Edits to a nanobody against N-glycosidase Npun_R5314

The target is N-glycosidase Npun_R5314 from Nostoc punctiforme: MTIYFYKVWQPYGCFSNFSPHGIHIQDTYWATVEHYYQAQKFVGSKDAAIIPLIHAAATPEEAAALGRCSTRQLRRDWDLVKTQIMREAVLKKFLTHADIREVLLKTGDELLVENSPTDSFWGCGANKAGLNHLGKTLMSVREEIRNLLSLTGIYE

The starting nanobody, numbered sequentially rather than by an antibody scheme, is: QLQLVESGGGLVQAGGSMRLSCAASGTLDDYLFGWHRQAPGKQRELVAKILETLITYDDSVKGRFTISRDNTKNTVYLQMNSLKVEDTAVYYCAALRLANRDWQYWGQGTQVTVSS

Modelled complex:
Amino acid sequence: MTIYFYKVWQPYGCFSNFSPHGIHIQDTYWATVEHYYQAQKFVGSKDAAIIPLIHAAATPEEAAALGRCSTRQLRRDWDLVKTQIMREAVLKKFLTHADIREVLLKTGDELLVENSPTDSFWGCGANKAGLNHLGKTLMSVREEIRNLLSLTGIYE
Amino acid sequence: QLQLVESGGGLVQAGGSMRLSCAASGTLDDYLFGWHRQAPGKQRELVAKILETLITYDDSVKGRFTISRDNTKNTVYLQMNSLKVEDTAVYYCAALRLANRDWQYWGQGTQVTVSS
């Protein structure tokens, strides 16, 4: 069975990067995964001054608008690092918030798909042919949390 | 290189309480922490573990033991209530970084003795 998710108000909306599930990374609090992801685009770039504005954005929609402005220069390695940056944030989100962690674990081994009509990298795109990297990230995080729950190894 | 130092062990009568502390040499972030114990002649066993809000207990201690952490003191705690003679053991704090699958850092241990 395939589980589709997209908007925060829909079933499985807590899987969205826009969900109001804040995270701490390197002693900094971020209101959503989206805030963190969009800010990371500018680390080390000449436009890094936008980072505090993204961090302080009142909504994830505002954070996304700031991060998608085409006149600002992204960090040079963005395409190389963006997937791991997303994974770090998504893992921290589900380790931090026990209620949504239970939702994720209860999906068993089901395929998770971000049903985004406009994003074919993170989601499935309009024709369902997208790469679904957010769904893949969630499934990877689901498995890592299962492994952490079962960890009992001892070396002497 | 994370270093761990346990304290708080000692002698306590059955039914009593004791709190163990595990002081870490650095931040607790990004580490899974566990309390283990080893009774004489027995294998070391995991008693409790904590990572963020992810907490797990061995069935033998559920409802009696509580693991917690204080990030401002870089310390992990084990509150032990309703102690039984069977809880007598050397208690070890351990940690692993999430990229690794085995416990990497160990304290020297603290003795807990529960008398009847």

All structures and binding outcomes here are computed predictions, and none has been measured.

The first variant carries D102E in CDR3 and scores above the starting design. Binder D102 hydrogen-bonds to target Y155, whereas the longer glutamate finds no lasting partner. Elsewhere, binder T27 gains a hydrogen bond to target D27, and binder K49 settles against target L151. The benefit may be indirect, since the edited residue's own contacts do not explain it. This variant becomes the reference, the best design so far, on which the next edit is made.

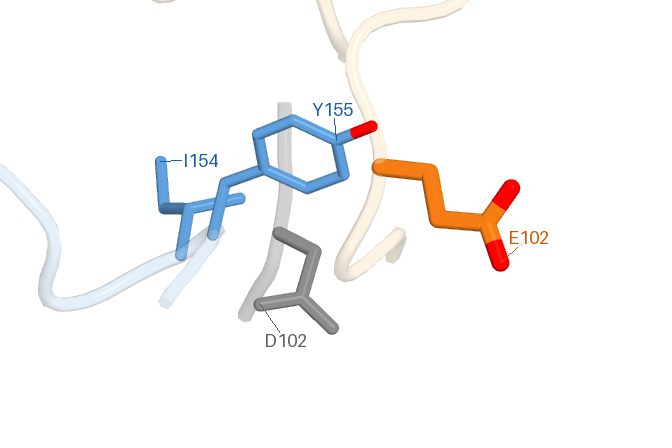
D102E beside target I154 and Y155, with the old side chain in gray, the new one in orange and target residues in blue. The close-ups each come from a single predicted structure, whose polar contacts are dashed; some don't hold up in repeat predictions, and the text doesn't count them.

T56D, in CDR2, scores below the reference. The threonine hydrogen-bonds to the backbone of target L149 and rests against target L151, while the aspartate only grazes L149. The binder shifts, and CDR1 loses its bonds to target D27 and K92. A carboxylate has no hydroxyl to donate a hydrogen bond and is costly to bury, so it probably suits these leucines poorly. T56 stays.

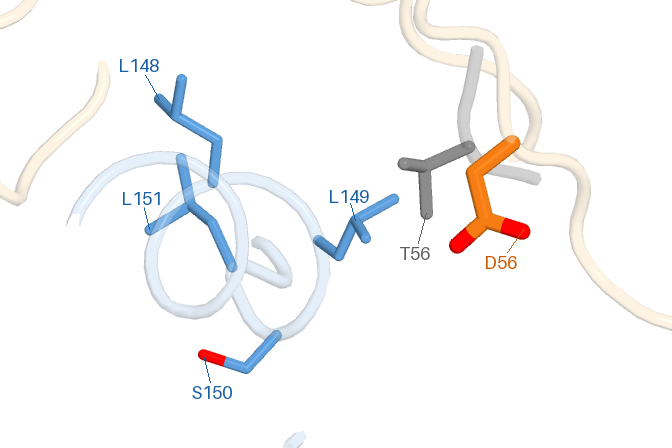
T56D with target residues L148 through L151.

With T53S, also in CDR2, the design again scores below the reference. Serine reproduces the threonine's hydrogen bonds to target R101 and to the backbone of target L95 and T96, so those bonds cannot account for the difference. The binder moves, however, giving up contacts with target D27, L151 and I154 as its framework meets target Y155. Threonine's extra methyl group may help hold the orientation, and T53 is kept.

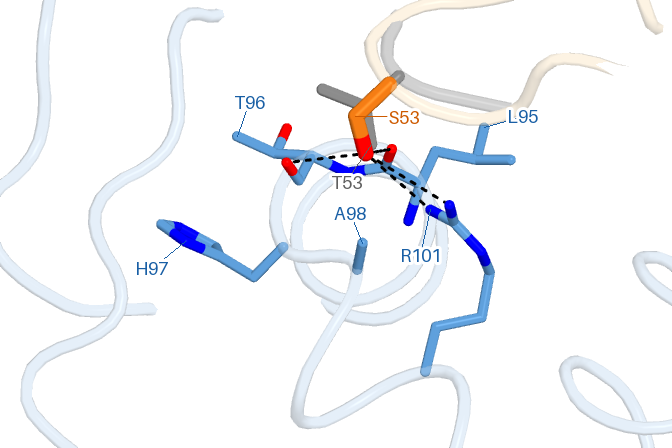
T53S among target L95, T96 and R101.

The CDR1 edit D30N scores below the reference. Binder D30 forms a salt bridge with target K92, which the neutral asparagine hardly reaches. The binder repositions so that its neighboring D29 takes over the salt bridge, while its T27 loses the bond to target D27. Because aspartate and asparagine are nearly the same size, charge is the likely cause. The edit is dropped.

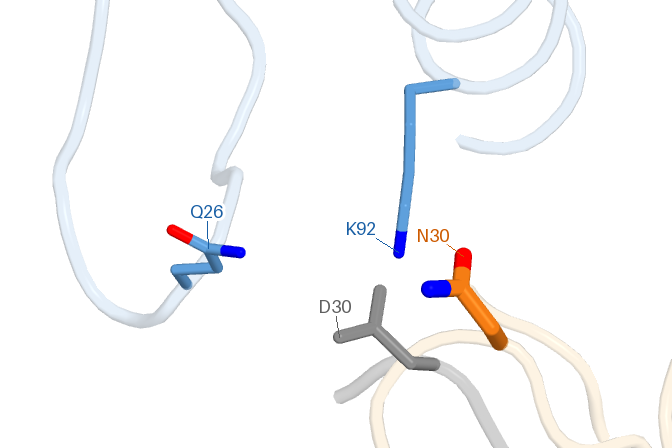
D30N near target Q26 and K92.

L51W, in CDR2, scores far below the reference. The leucine lies against target L95, on a helix, but with tryptophan the binder cannot be placed reliably, so there are no new contacts to interpret. A reasonable inference is that the indole ring is too large for the space. The reference is unchanged.

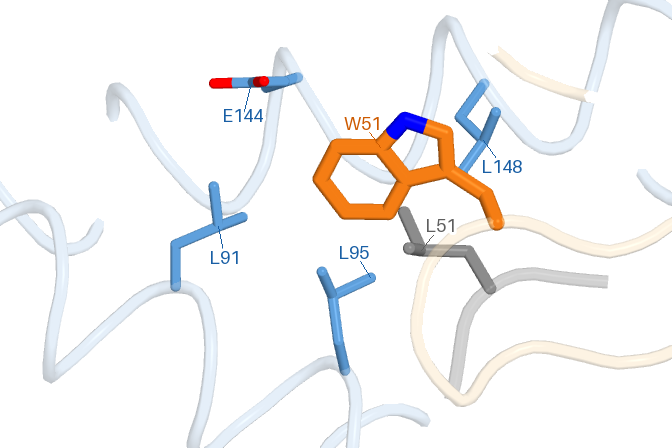
L51W with target L91, L95, E144 and L148.

T53W likewise scores far below the reference. Binder T53 uses both its backbone and its hydroxyl to bond with the target around L95, T96 and R101, and the tryptophan variant yields no trustworthy model of the complex. Backbone hydrogen bonds require the chains to approach closely, which a bulky ring probably prevents. Threonine remains.

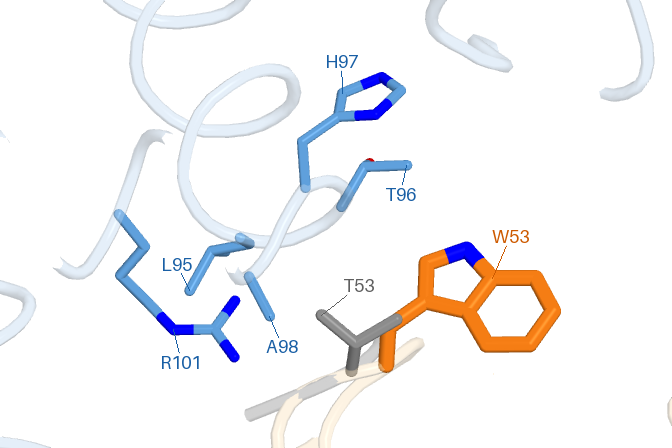
T53W beside target L95 through A98 and R101.

R101W, which changes the binder's own R101 in CDR3, scores below the reference. The arginine only brushes target I154. Tryptophan lies against target L148 and I154 and makes a backbone-to-backbone hydrogen bond with target Y155. Meanwhile binder L32 loses target I154, binder K49 loses its bond to the backbone of target L151, and binder D30 comes near the like charge of target E88. These costs may outweigh the closer local fit, and the edit is discarded.

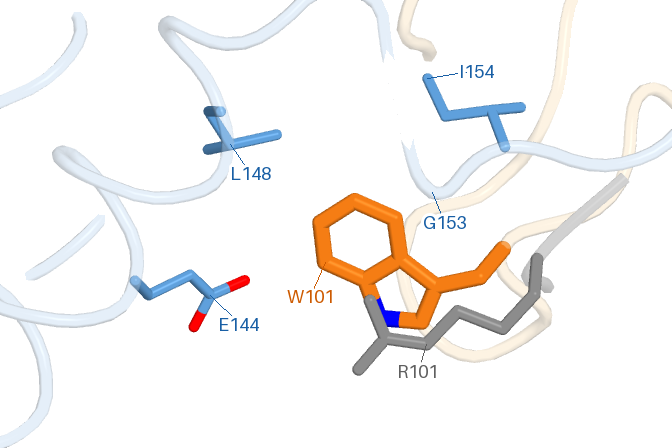
Binder R101W with target E144, L148, G153 and I154.

D29Y, in CDR1, scores above the reference. The aspartate sits close to target D27, one negative charge beside another. Tyrosine instead rests against target H24 and hydrogen-bonds to it, and binder L98 gains contact with target L148. Relief of the repulsion and the new ring contact could both contribute, and this variant does not separate them. The reference now carries D29Y+D102E.

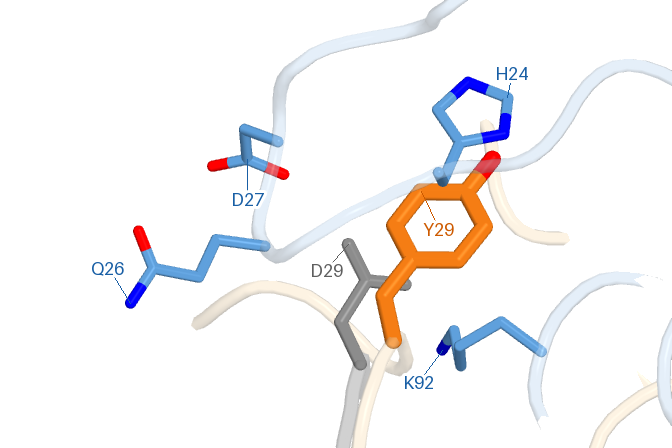
D29Y among target H24, Q26, D27 and K92.

Next comes L51A, which scores above the new reference. Alanine still touches target L95, as leucine does. Around it, binder E52 closes against target K92, binder T56 gains a hydrogen bond to the backbone of target L148, and binder L98 moves from target L148 to L95, although binder W103 loses a bond to target Y155. Taken with L51W, this suggests that a small side chain here lets CDR2 sit more snugly. L51A joins the reference.

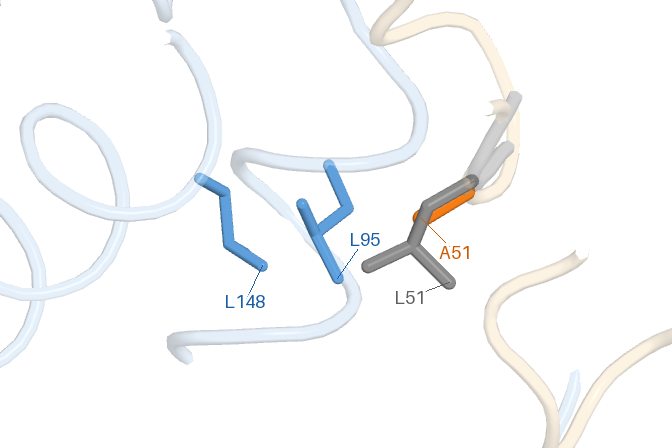
L51A next to target L95 and L148.

D30N, made on this updated reference, scores below it. Here the aspartate lies against target Q26 and hydrogen-bonds to its backbone. Asparagine bonds to target K92 instead, while binder Y29 loses contact with Q26 and binder K49 loses a bond to the backbone of target S150. Aspartate is thus preferred even without its earlier salt bridge, perhaps because its charge helps position CDR1. D30 is retained.

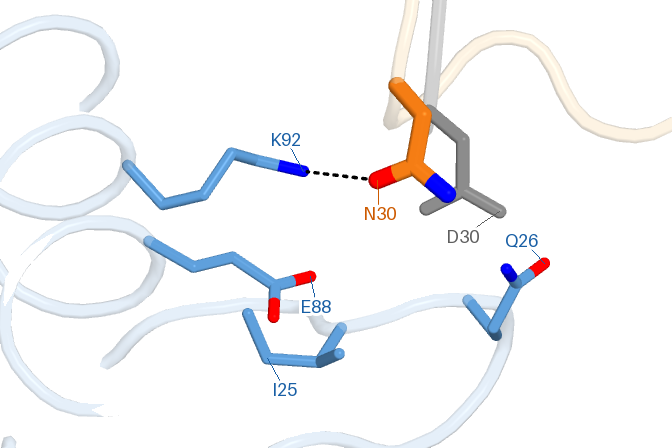
D30N with target I25, Q26, E88 and K92.

Repeating T53W on the current reference gives a variant that scores far below it. The threonine has the same hydrogen bonds as before and now also fits against target T96, while tryptophan again leaves the binder's placement uncertain. Shrinking nearby position 51 apparently makes no room for a large ring at 53, and the edit is left out.

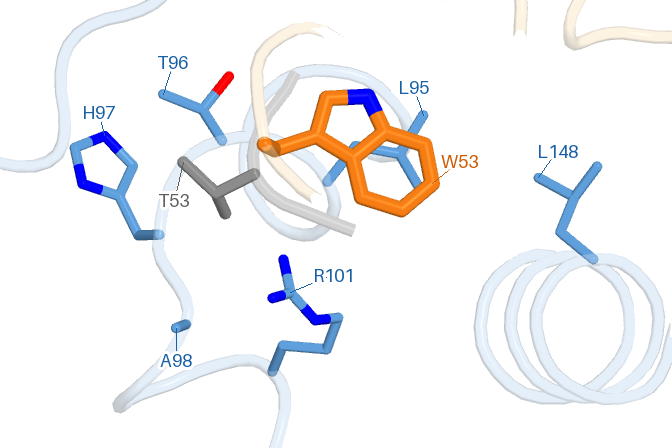
T53W near target L95, T96, R101 and L148.

T56S scores about level with the reference. Threonine bonds to the backbone of target L148 and L149 and touches L149 and L151, whereas serine keeps only the nonpolar contact with L149. New contacts from CDR3 to target K92, I154 and E156 may compensate. Compared with T56D, the result suggests that being small and neutral matters more here than any particular bond. The reference keeps threonine.

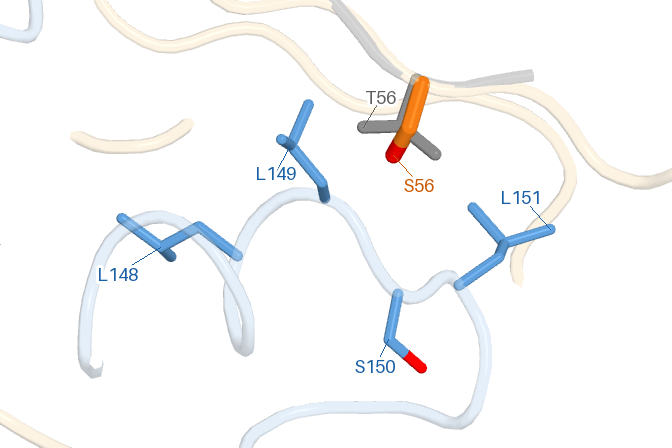
T56S alongside target L148 through L151.

The D30L variant scores far below the reference. Leucine gives up the aspartate's hold on target Q26 and lies against target E88 and K92. The binder shifts, its Y29 leaves target H24 for I25 and E88, and its T27 loses the bond to target D27. A nonpolar side chain at position 30 seems to pull CDR1 out of register, in keeping with a positioning role for aspartate. The edit is not carried forward.

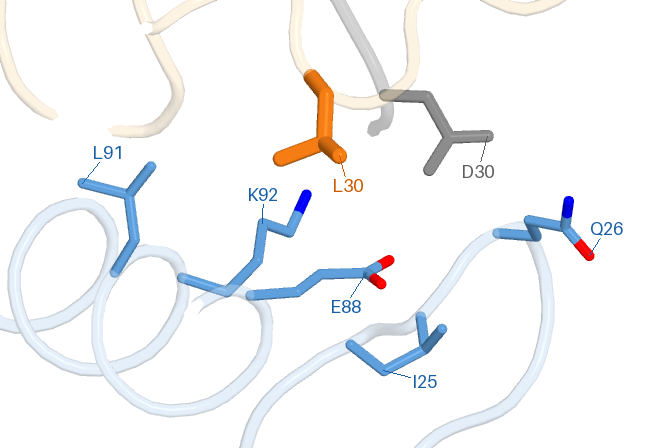
D30L among target I25, Q26, E88, L91 and K92.

R101K in the binder scores about the same as the reference. Arginine only skims target G153, I154 and Y155, while lysine touches target E156 and forms a backbone-to-backbone bond with Y155. Binder H36 and W103 also gain bonds to target Y155. As with R101W, extra contacts at this end of the target bring no net benefit, possibly because a chain terminus is mobile. Arginine stays.

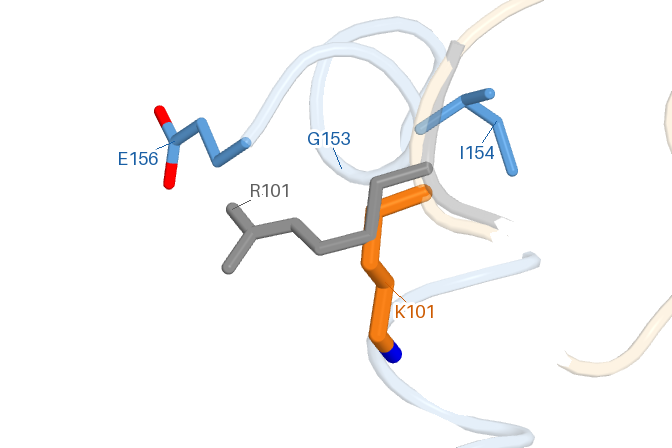
Binder R101K with target G153, I154 and E156.

The best design overall is D29Y+L51A+D102E, which scores far above the start and has a confidently predicted interface: QLQLVESGGGLVQAGGSMRLSCAASGTLYDYLFGWHRQAPGKQRELVAKIAETLITYDDSVKGRFTISRDNTKNTVYLQMNSLKVEDTAVYYCAALRLANREWQYWGQGTQVTVSS

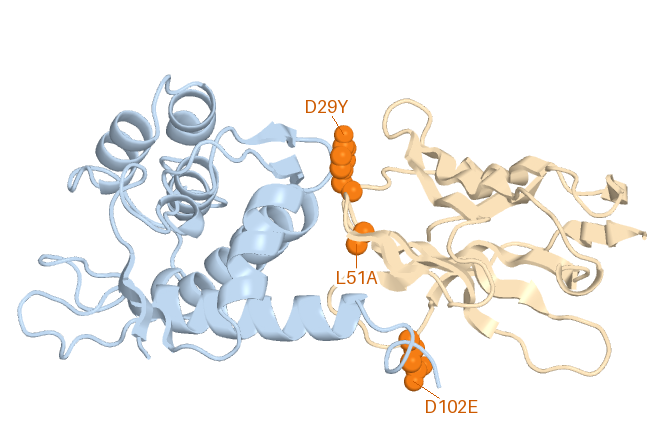
The whole final complex, with the target in pale blue, the binder in pale orange and the side chains of D29Y+L51A+D102E as orange spheres.

The predictions favor a binder whose CDR2 fits closely against the target's helical surface at L95, L148 and L149. On the binder, that means a small side chain at 51, threonine at 53 to bond with the target backbone and target R101, and a small neutral residue, threonine or serine, at 56. Binder L54 contacts those leucines, K49 bonds to the target backbone and E52 pairs with target K92, although no variant tests alternatives at these positions.

In CDR1, the predictions favor tyrosine at 29, against target H24, and aspartate at 30, beside target Q26. In CDR3 they prefer glutamate to aspartate at 102, for no clear structural reason, and accept arginine or lysine at 101. The things to avoid in the binder are tryptophan at 51, 53 or 101, serine at 53, aspartate at 29 or 56, and loss of the negative charge at 30.